Researcher: The target is a YbaB/EbfC DNA-binding family protein from Rhodococcus: MSASDQRVTEIVESVRTRLGALQDCVAALGVVSGTATSPDGLVRAEVDGNGALTGLWLAEALRGHHTRDVTASILATAHEAARVAAAERARLLGELRGALG

The starting binder is a nanobody, numbered sequentially along its chain: QVQLVESGGSLVQPGGSLRLSCAASGRTDIIFVMGWFRQAPGKEREFVAAINLITGRTNYADSAKGRFTLSRDNTKNTVYLQMNSLKPDDTAVYYCAANNYLRLSSNAAEYAYWGQGTQVTVSS

Modelled complex:
């Protein structure tokens, strides 16, 4: 194998490695989600990688709470789930940026 | 947050085959890579193989290529290491590892989660 052929091989492998990193990141971004549970454990929320609410679970014990308090807990829990998903998305994009150097 | 449990280690004869399993539990939504390392007595922990859980891309150590196959079953959060044509040199404790980074790293220091290990012994 000539020096010129070896250089071409190294370039192709470098491109292949970077493509793999991009493909891995795109795939991981497609499965990002965020979940959160309220401090009292009565509300759980799940969001997708765009922050859209995809799940909401409410415990029966909420029946004894004022509607205003339940509403506030739901909103806070959904926002926390969204913060979790956004942080994970940012971390994955940061890893990709480092890999593409 | 993430627990890894290995199984399948046993005593086998040279030339034999063995399938190791590693099941992940807990916060499995945060791990993207799982892999295998091994450690023989008196030696440093050695990379065997790693797999991206989403894409299925793999990385094998030279000592594993052609004899070992790493696969995944995402419905069970489990990876499998099929080991064929086993040699006495493959005798080691095999450790499952996982990470929330995407790299299929051969460096043990980059993995955040570890199992307790399963003993593989290849001897007549």
């Amino acid at each position: 194998m000539s020096a010129s052929d070896q250089r071409v091989t190294e370039i192709v492998e470098s491109v292949r490695t970077r493509l793999g990193a991009l493909q891995d990141c795109v795939a991981a971004l497609g499965v990002v989600s965020g979940t959160a549970t309220s401090p009292d454990g009565l509300v759980r929320a799940e969001v997708d990688g765009n922050g859209a609410l995809t799940g909401l679970w409410l415990a029966e014990a909420l029946r004894g709470h004022h509607t205003r308090d339940v509403t506030a807990s739901i909103l806070a829990t959904a926002h926390e789930a969204a913060r979790v998903a956004a942080a994970e998305r940012a971390r994955l994009l940061g890893e990709l940026r480092g890999a593409l150097g | 947050q993430v627990q890894l449990v290995e199984s399948g280690g046993s005593l086998v004869q040279p030339g034999g085959s063995l399938r190791l399993s590693c099941a992940a539990s807990g916060r499995t939504d945060i791990i993207f890579v799982m892999g295998w390392f091994r450690q023989a007595p008196g030696k440093e922990r050695e990379f065997v193989a790693a797999i991206n859980l989403i894409t299925g891309r793999t990385n094998y150590a030279d000592s594993a290529k052609g004899r070992f196959t790493l696969s995944r079953d995402n419905t069970k959060n489990t990876v499998y290491l099929q080991m064929n044509s086993l040699k006495p040199d493959d005798t080691a404790v095999y450790y499952c590892a996982a990470n929330n980074y995407l790299r299929l790293s051969s460096n043990a220091a980059e993995y955040a989660y570890w199992g307790q290990g399963t003993q593989v012994t290849v001897s007549s």

Where does it sit?

Modeller: Across two helical stretches of the target. The binder's CDR2 lies along Gly20 to Ala28, CDR3 reaches Arg91 and Glu95, and CDR1 and CDR3 both touch Ala28 and Leu92. All structures and outcomes here are computed predictions, not laboratory measurements. Each mutant is compared with the parent, the best design so far.

Researcher: In the binder's CDR2, Asn52 grazes the target's Asp24 and Thr55 hydrogen-bonds to it. How would N52V/T55I fare?

Modeller: Likely worse than the parent, with no reliable pose. Both substitutions put hydrocarbon beside a carboxylate, which probably leaves it short of polar partners.

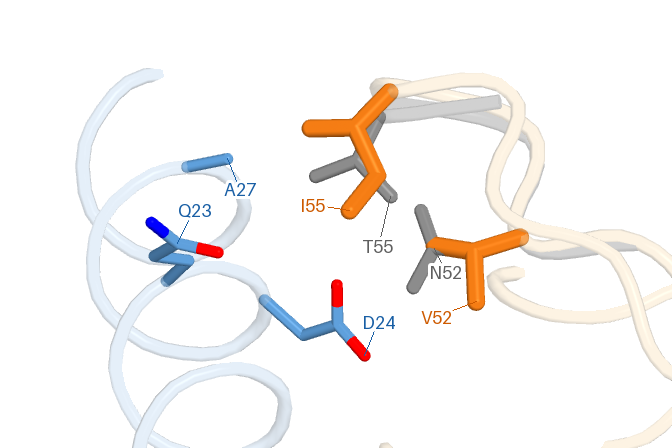
N52V/T55I overlaid on the parent's pose near Asp24, with old side chains gray, new ones orange and target residues blue. These views use one predicted model apiece and draw its polar contacts as dashes; the text counts only contacts that most of the models share.

Researcher: Phe32 in CDR1 rests against the target's Ala28 and Leu92. Would F32Y lose grip?

Modeller: No, its predicted grip tightens greatly, and it becomes the parent. The ring keeps its packing, while the added hydroxyl hydrogen-bonds to the target's Glu88. That polar anchor at the edge of a nonpolar patch probably explains the gain.

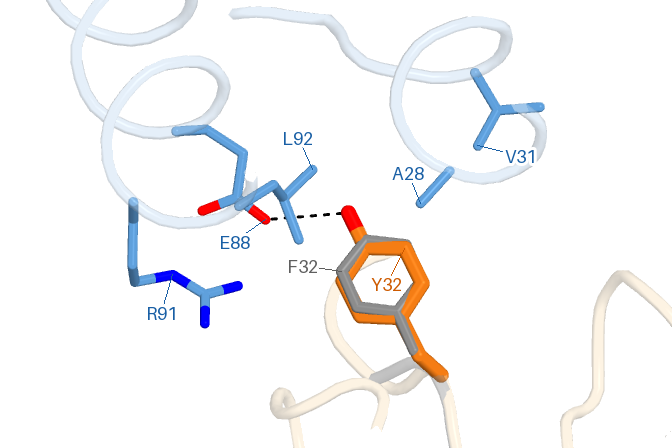
F32Y with the target's Ala28, Glu88 and Leu92.

Researcher: Ile54 in CDR2 covers the target's Ala27 and Ala28, and Tyr101 in CDR3 lies against Glu95. Keep or cut I54A/Y101R?

Modeller: Cut; predicted binding is far worse, and no dependable pose emerges. One substitution trims a nonpolar side chain and the other trades a ring for a flexible charge, but their effects can't be separated here.

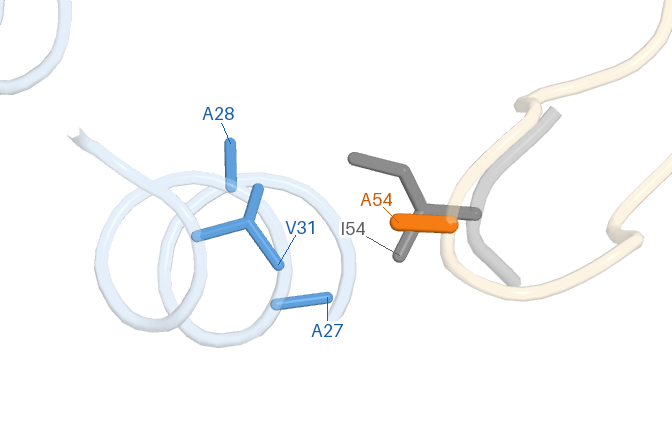
I54A beside the target's Ala27, Ala28 and Val31.

Researcher: Tyr32 bonds to Glu88, and Leu102 in CDR3 nestles among the target's Cys25, Ala28, Leu92 and Glu95. What would Y32F/L102Y do?

Modeller: Probably weaken binding greatly; the placement becomes uncertain. Reverting position 32 gives up a helpful hydroxyl, and tyrosine may also be too bulky for the leucine's space.

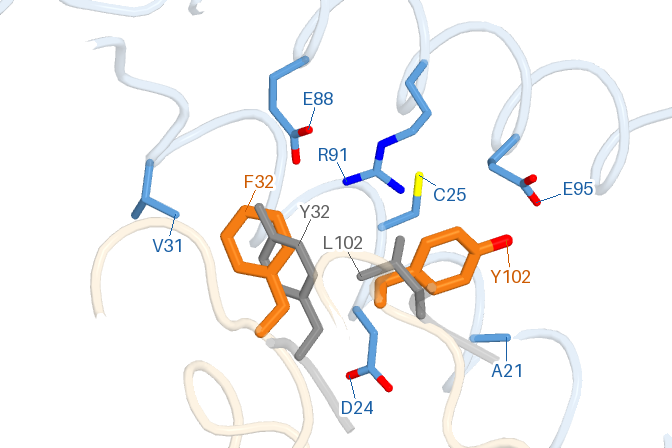
Y32F/L102Y with the target's Cys25, Glu88 and Glu95.

Researcher: Arg57 in CDR2 touches the target's Gly20 and forms a salt bridge with Asp24. Arg103 in CDR3 holds Glu95 by a backbone hydrogen bond and a salt bridge. How would R57Y/R103K compare?

Modeller: Likely far worse, without a trustworthy pose. Tyrosine cannot supply the charge facing Asp24, and lysine changes the geometry offered to Glu95. Either could matter.

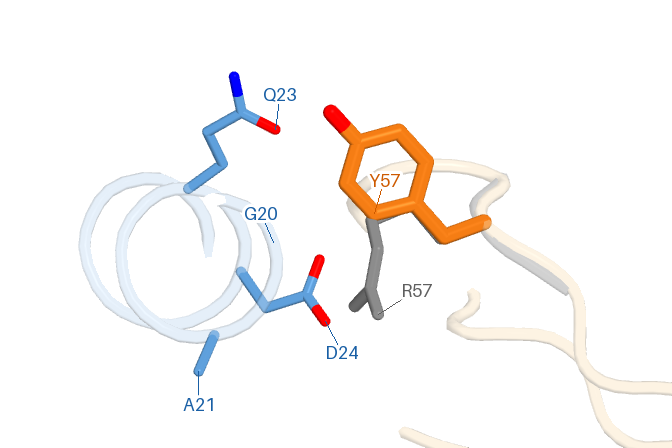
R57Y overlaid on the parent's pose near the target's Gly20 and Asp24.

Researcher: Would R57S alone, replacing that partner of Asp24, loosen the grip?

Modeller: Yes, sharply in the prediction, and no pose is convincing. Serine is short and neutral, so it presumably loses both the salt bridge and the reach to Gly20.

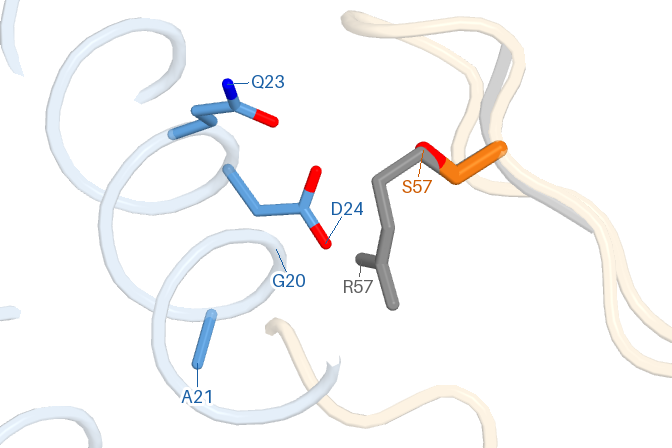
R57S overlaid on the parent's pose near the target's Gly20 and Asp24.

Researcher: And your call on R57K, which retains the positive charge facing Asp24?

Modeller: Cut; modelled binding falls steeply, with no settled pose. Charge alone seems insufficient. Arginine's flat guanidinium can donate hydrogen bonds over a broader face than lysine's amine, which may be what this site needs.

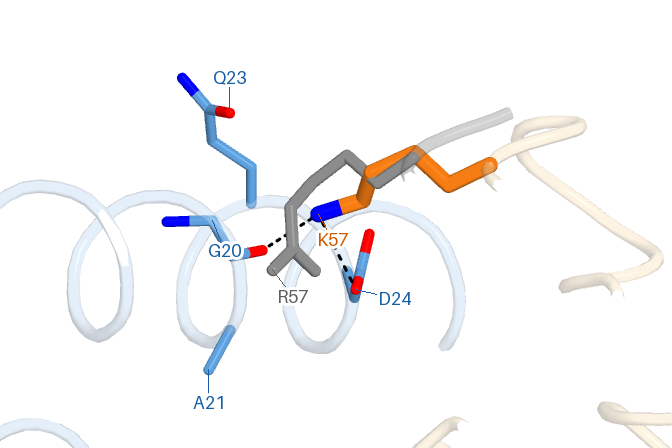
R57K with the target's Gly20, Gln23 and Asp24.

Researcher: Suppose Y32W replaces the tyrosine that touches Ala28, Leu92 and Glu88. What happens?

Modeller: Binding would probably weaken a great deal, and the pose is unreliable. Tryptophan is wider and holds its hydrogen-bond donor elsewhere, so it may neither fit the patch nor reach Glu88.

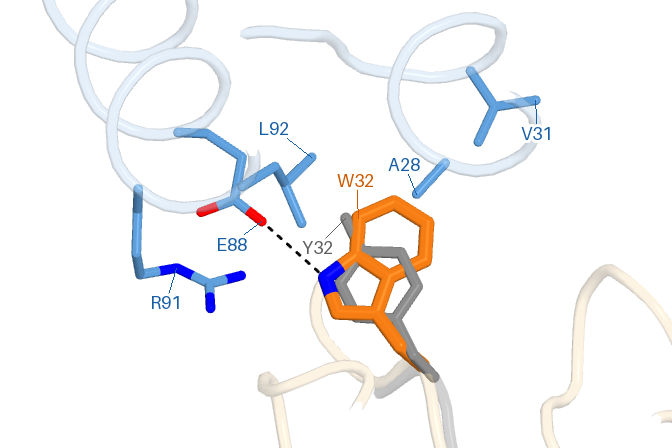
Y32W with the target's Ala28, Glu88 and Leu92.

Researcher: How would R57K/L102V fare, changing both Asp24's salt-bridge partner and the leucine between Cys25 and Leu92?

Modeller: Likely far worse, though it has a pose. Lys57 pairs with Asp24 but misses Gly20. Val102 touches Asp24, Cys25 and Glu95 but falls short of Ala28 and Leu92. The binder's Thr55 also leaves Asp24, and Ile54 leaves Ala28. R57K fares badly alone, so valine's share is unclear.

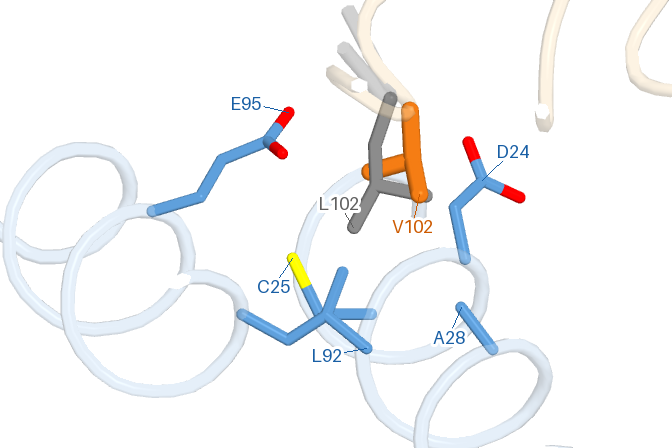
L102V among the target's Asp24, Cys25, Ala28, Leu92 and Glu95.

Researcher: Would L102N lose the grip that leucine has on Cys25, Ala28 and Leu92?

Modeller: Yes, predicted binding loosens. Asn102 hydrogen-bonds to the backbone of Asp24 and keeps its own backbone bond to Glu95, but the nonpolar packing goes, as does the backbone bond from the binder's Arg103 to Glu95. A new polar contact apparently cannot repay that loss.

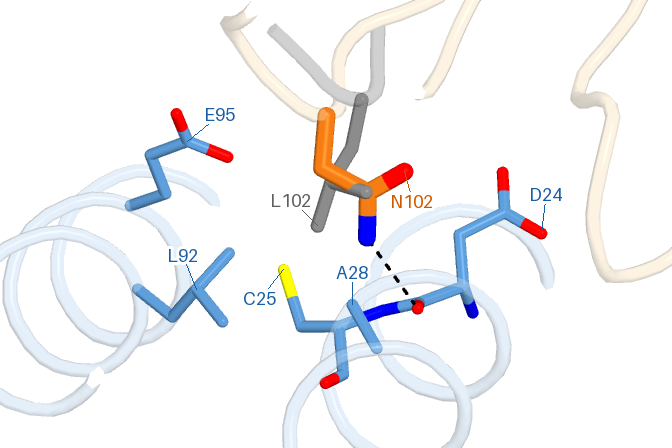
L102N among the target's Asp24, Cys25, Ala28, Leu92 and Glu95.

Researcher: Keep or cut R57S/Y101N, where the old residues meet Asp24 and Glu95 respectively?

Modeller: Cut; expected binding is far worse, with no credible placement. R57S alone does as much, so this says little about asparagine at 101.

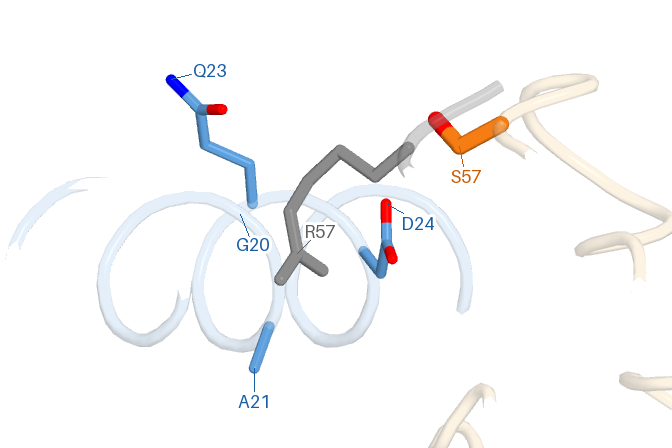
R57S with the target's Gly20, Gln23 and Asp24.

Researcher: Suppose I54R/R57Q is introduced, replacing the isoleucine over Ala27 and Ala28 and the arginine at Asp24?

Modeller: Binding would probably drop heavily, and the pose is unresolved. Glutamine cannot form the salt bridge, and an arginine at 54 would face small nonpolar residues, so it seems a poor stand-in.

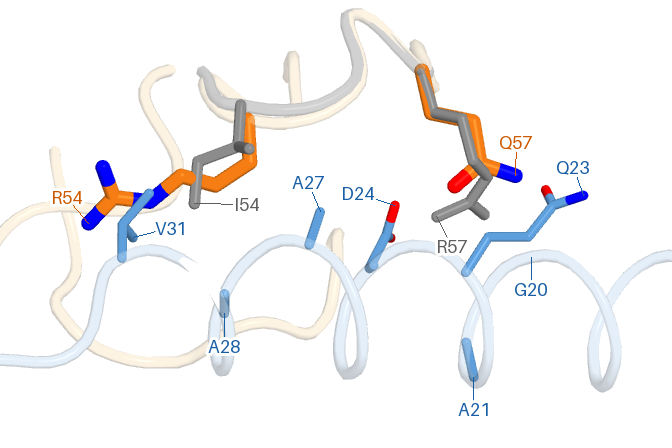
I54R/R57Q overlaid on the parent's pose near the target's Asp24, Ala27 and Ala28.

Researcher: Asn100 in CDR3 leans on the target's Arg91 and bonds to it through the backbone, while Tyr101 lies on Glu95. How would N100D/Y101L compare?

Modeller: Likely far worse. Asp100 keeps the backbone bond but loses the packing and gains no salt bridge with Arg91. Leu101 still touches Glu95, yet the binder's Arg103 loses its backbone bond there, suggesting the loop sits differently.

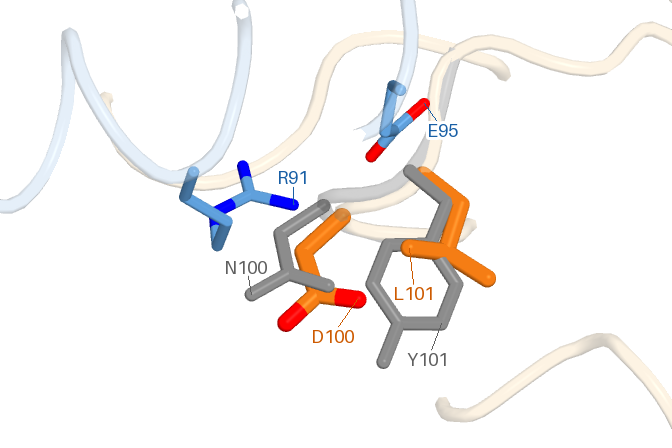
N100D/Y101L with the target's Arg91 and Glu95.

Researcher: Ile54 covers Ala27 and Ala28, and Thr55 hydrogen-bonds to Asp24. Would I54A/T55S lose grip?

Modeller: No, its predicted grip tightens, making it the new parent. Ala54 still meets both alanines, and Ser55 keeps the bond to Asp24. The binder's Arg57 now also touches Gln23 and hydrogen-bonds to Gly20's backbone. Smaller side chains may let CDR2 settle closer, though neither substitution can be credited alone.

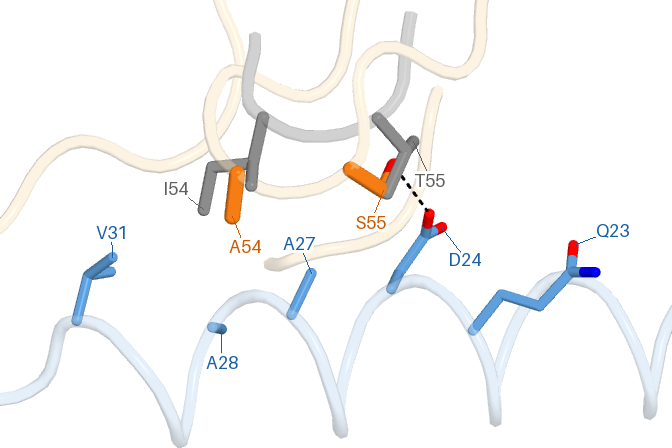
I54A/T55S with the target's Asp24, Ala27 and Ala28.

Researcher: What is the call on R57S/A112D? Arg57 spans Gly20, Gln23 and Asp24, whereas Ala112 in CDR3 has no steady contact.

Modeller: Cut; computed binding is far worse, and the pose is doubtful. Losing Arg57 probably suffices to explain it, leaving A112D unjudged.

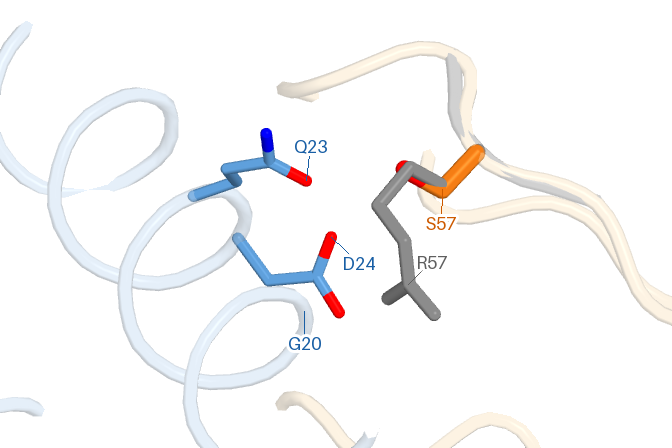
R57S overlaid on the parent's pose near the target's Gly20, Gln23 and Asp24.

Researcher: Suppose R57S/Y101R removes the arginine at Asp24 and puts one in place of the tyrosine on Glu95?

Modeller: Binding would probably weaken severely, again with no reliable pose. A positive charge near Glu95 does not appear to compensate for the one lost at Asp24.

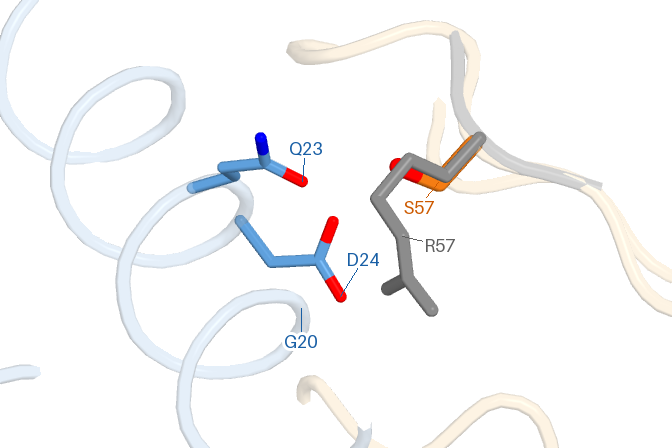
R57S overlaid on the parent's pose beside the target's Gly20, Gln23 and Asp24.

Researcher: How would N100S/Y101R fare? Asn100 has its backbone bond to Arg91, and Tyr101 still rests on Glu95.

Modeller: Likely far worse. Ser100 preserves that bond, but Arg101 touches Glu95 without forming a salt bridge, and the binder's Arg103 loses its backbone bond to Glu95. Tyr101 may help hold the loop in shape, although it is never changed alone.

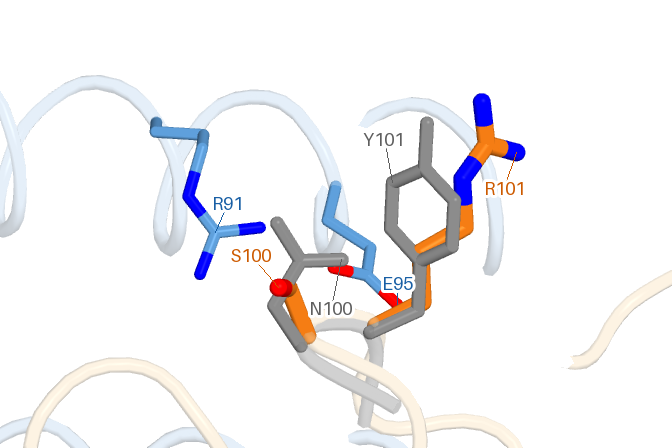
N100S/Y101R with the target's Arg91 and Glu95.

Researcher: In this parent, Arg103 contacts Glu95 through a backbone hydrogen bond. Would R103K lose grip?

Modeller: Yes, the modelled grip loosens greatly, and no firm pose remains. A backbone bond doesn't explain that, since lysine could make it too. The salt bridge seen in the previous parent hints that the guanidinium itself matters.

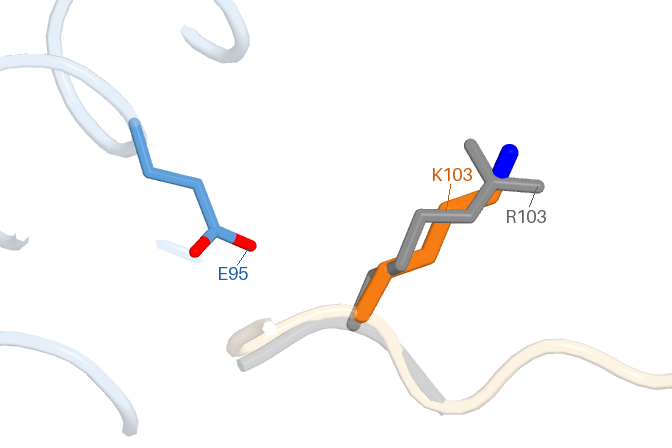
R103K overlaid on the parent's pose near the target's Glu95.

Researcher: Neither Ile30 in CDR1 nor Asn99 in CDR3 touches the target steadily. Keep or cut I30N/N99S?

Modeller: Keep; predicted binding improves, and this becomes the parent. Asn30 only brushes the target's Glu88 and Arg91, and Ser99 makes no steady contact. The contacts don't explain the gain, though an effect on loop shape is possible.

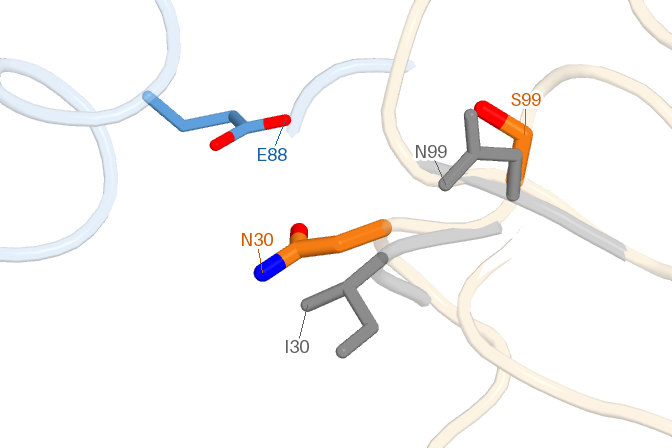
I30N/N99S near the target's Glu88.

Researcher: Which design is best overall?

Modeller: That one, carrying I30N/F32Y/I54A/T55S/N99S. It has a confidently modelled interface and is predicted to bind far better than the start. Its sequence is: QVQLVESGGSLVQPGGSLRLSCAASGRTDNIYVMGWFRQAPGKEREFVAAINLASGRTNYADSAKGRFTLSRDNTKNTVYLQMNSLKPDDTAVYYCAASNYLRLSSNAAEYAYWGQGTQVTVSS

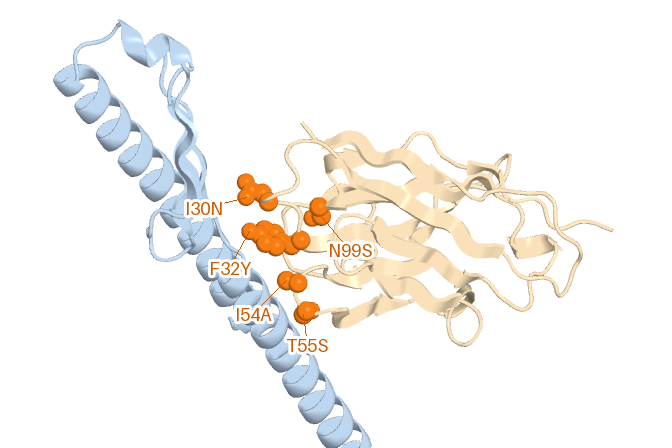
The final complex, with the target pale blue, the binder pale orange and side chains that differ from the start as orange spheres.

Researcher: So what does this target want from a binder?

Modeller: The predictions favor nonpolar packing between the helices, flanked by polar partners for the target's acidic residues. In the middle, the binder's Tyr32 covers Ala28 and Leu92 while bonding to Glu88, and Leu102 fills the space by Cys25 and Leu92. On one flank, Arg57 pairs with Asp24, supported by Asn52 and a small alanine and serine at 54 and 55. On the other, Arg103 pairs with Glu95, Tyr101 rests against it, and the backbone of Asn100 holds Arg91. Asn30 and Ser99 are favored as a pair, for unclear reasons.

The predictions argue against replacing either arginine, even with lysine, and against phenylalanine or tryptophan at 32 or asparagine at 102. With less certainty about which substitution is responsible, they also disfavor making 52 and 55 nonpolar, resizing Leu102, or changing Asn100 and Tyr101.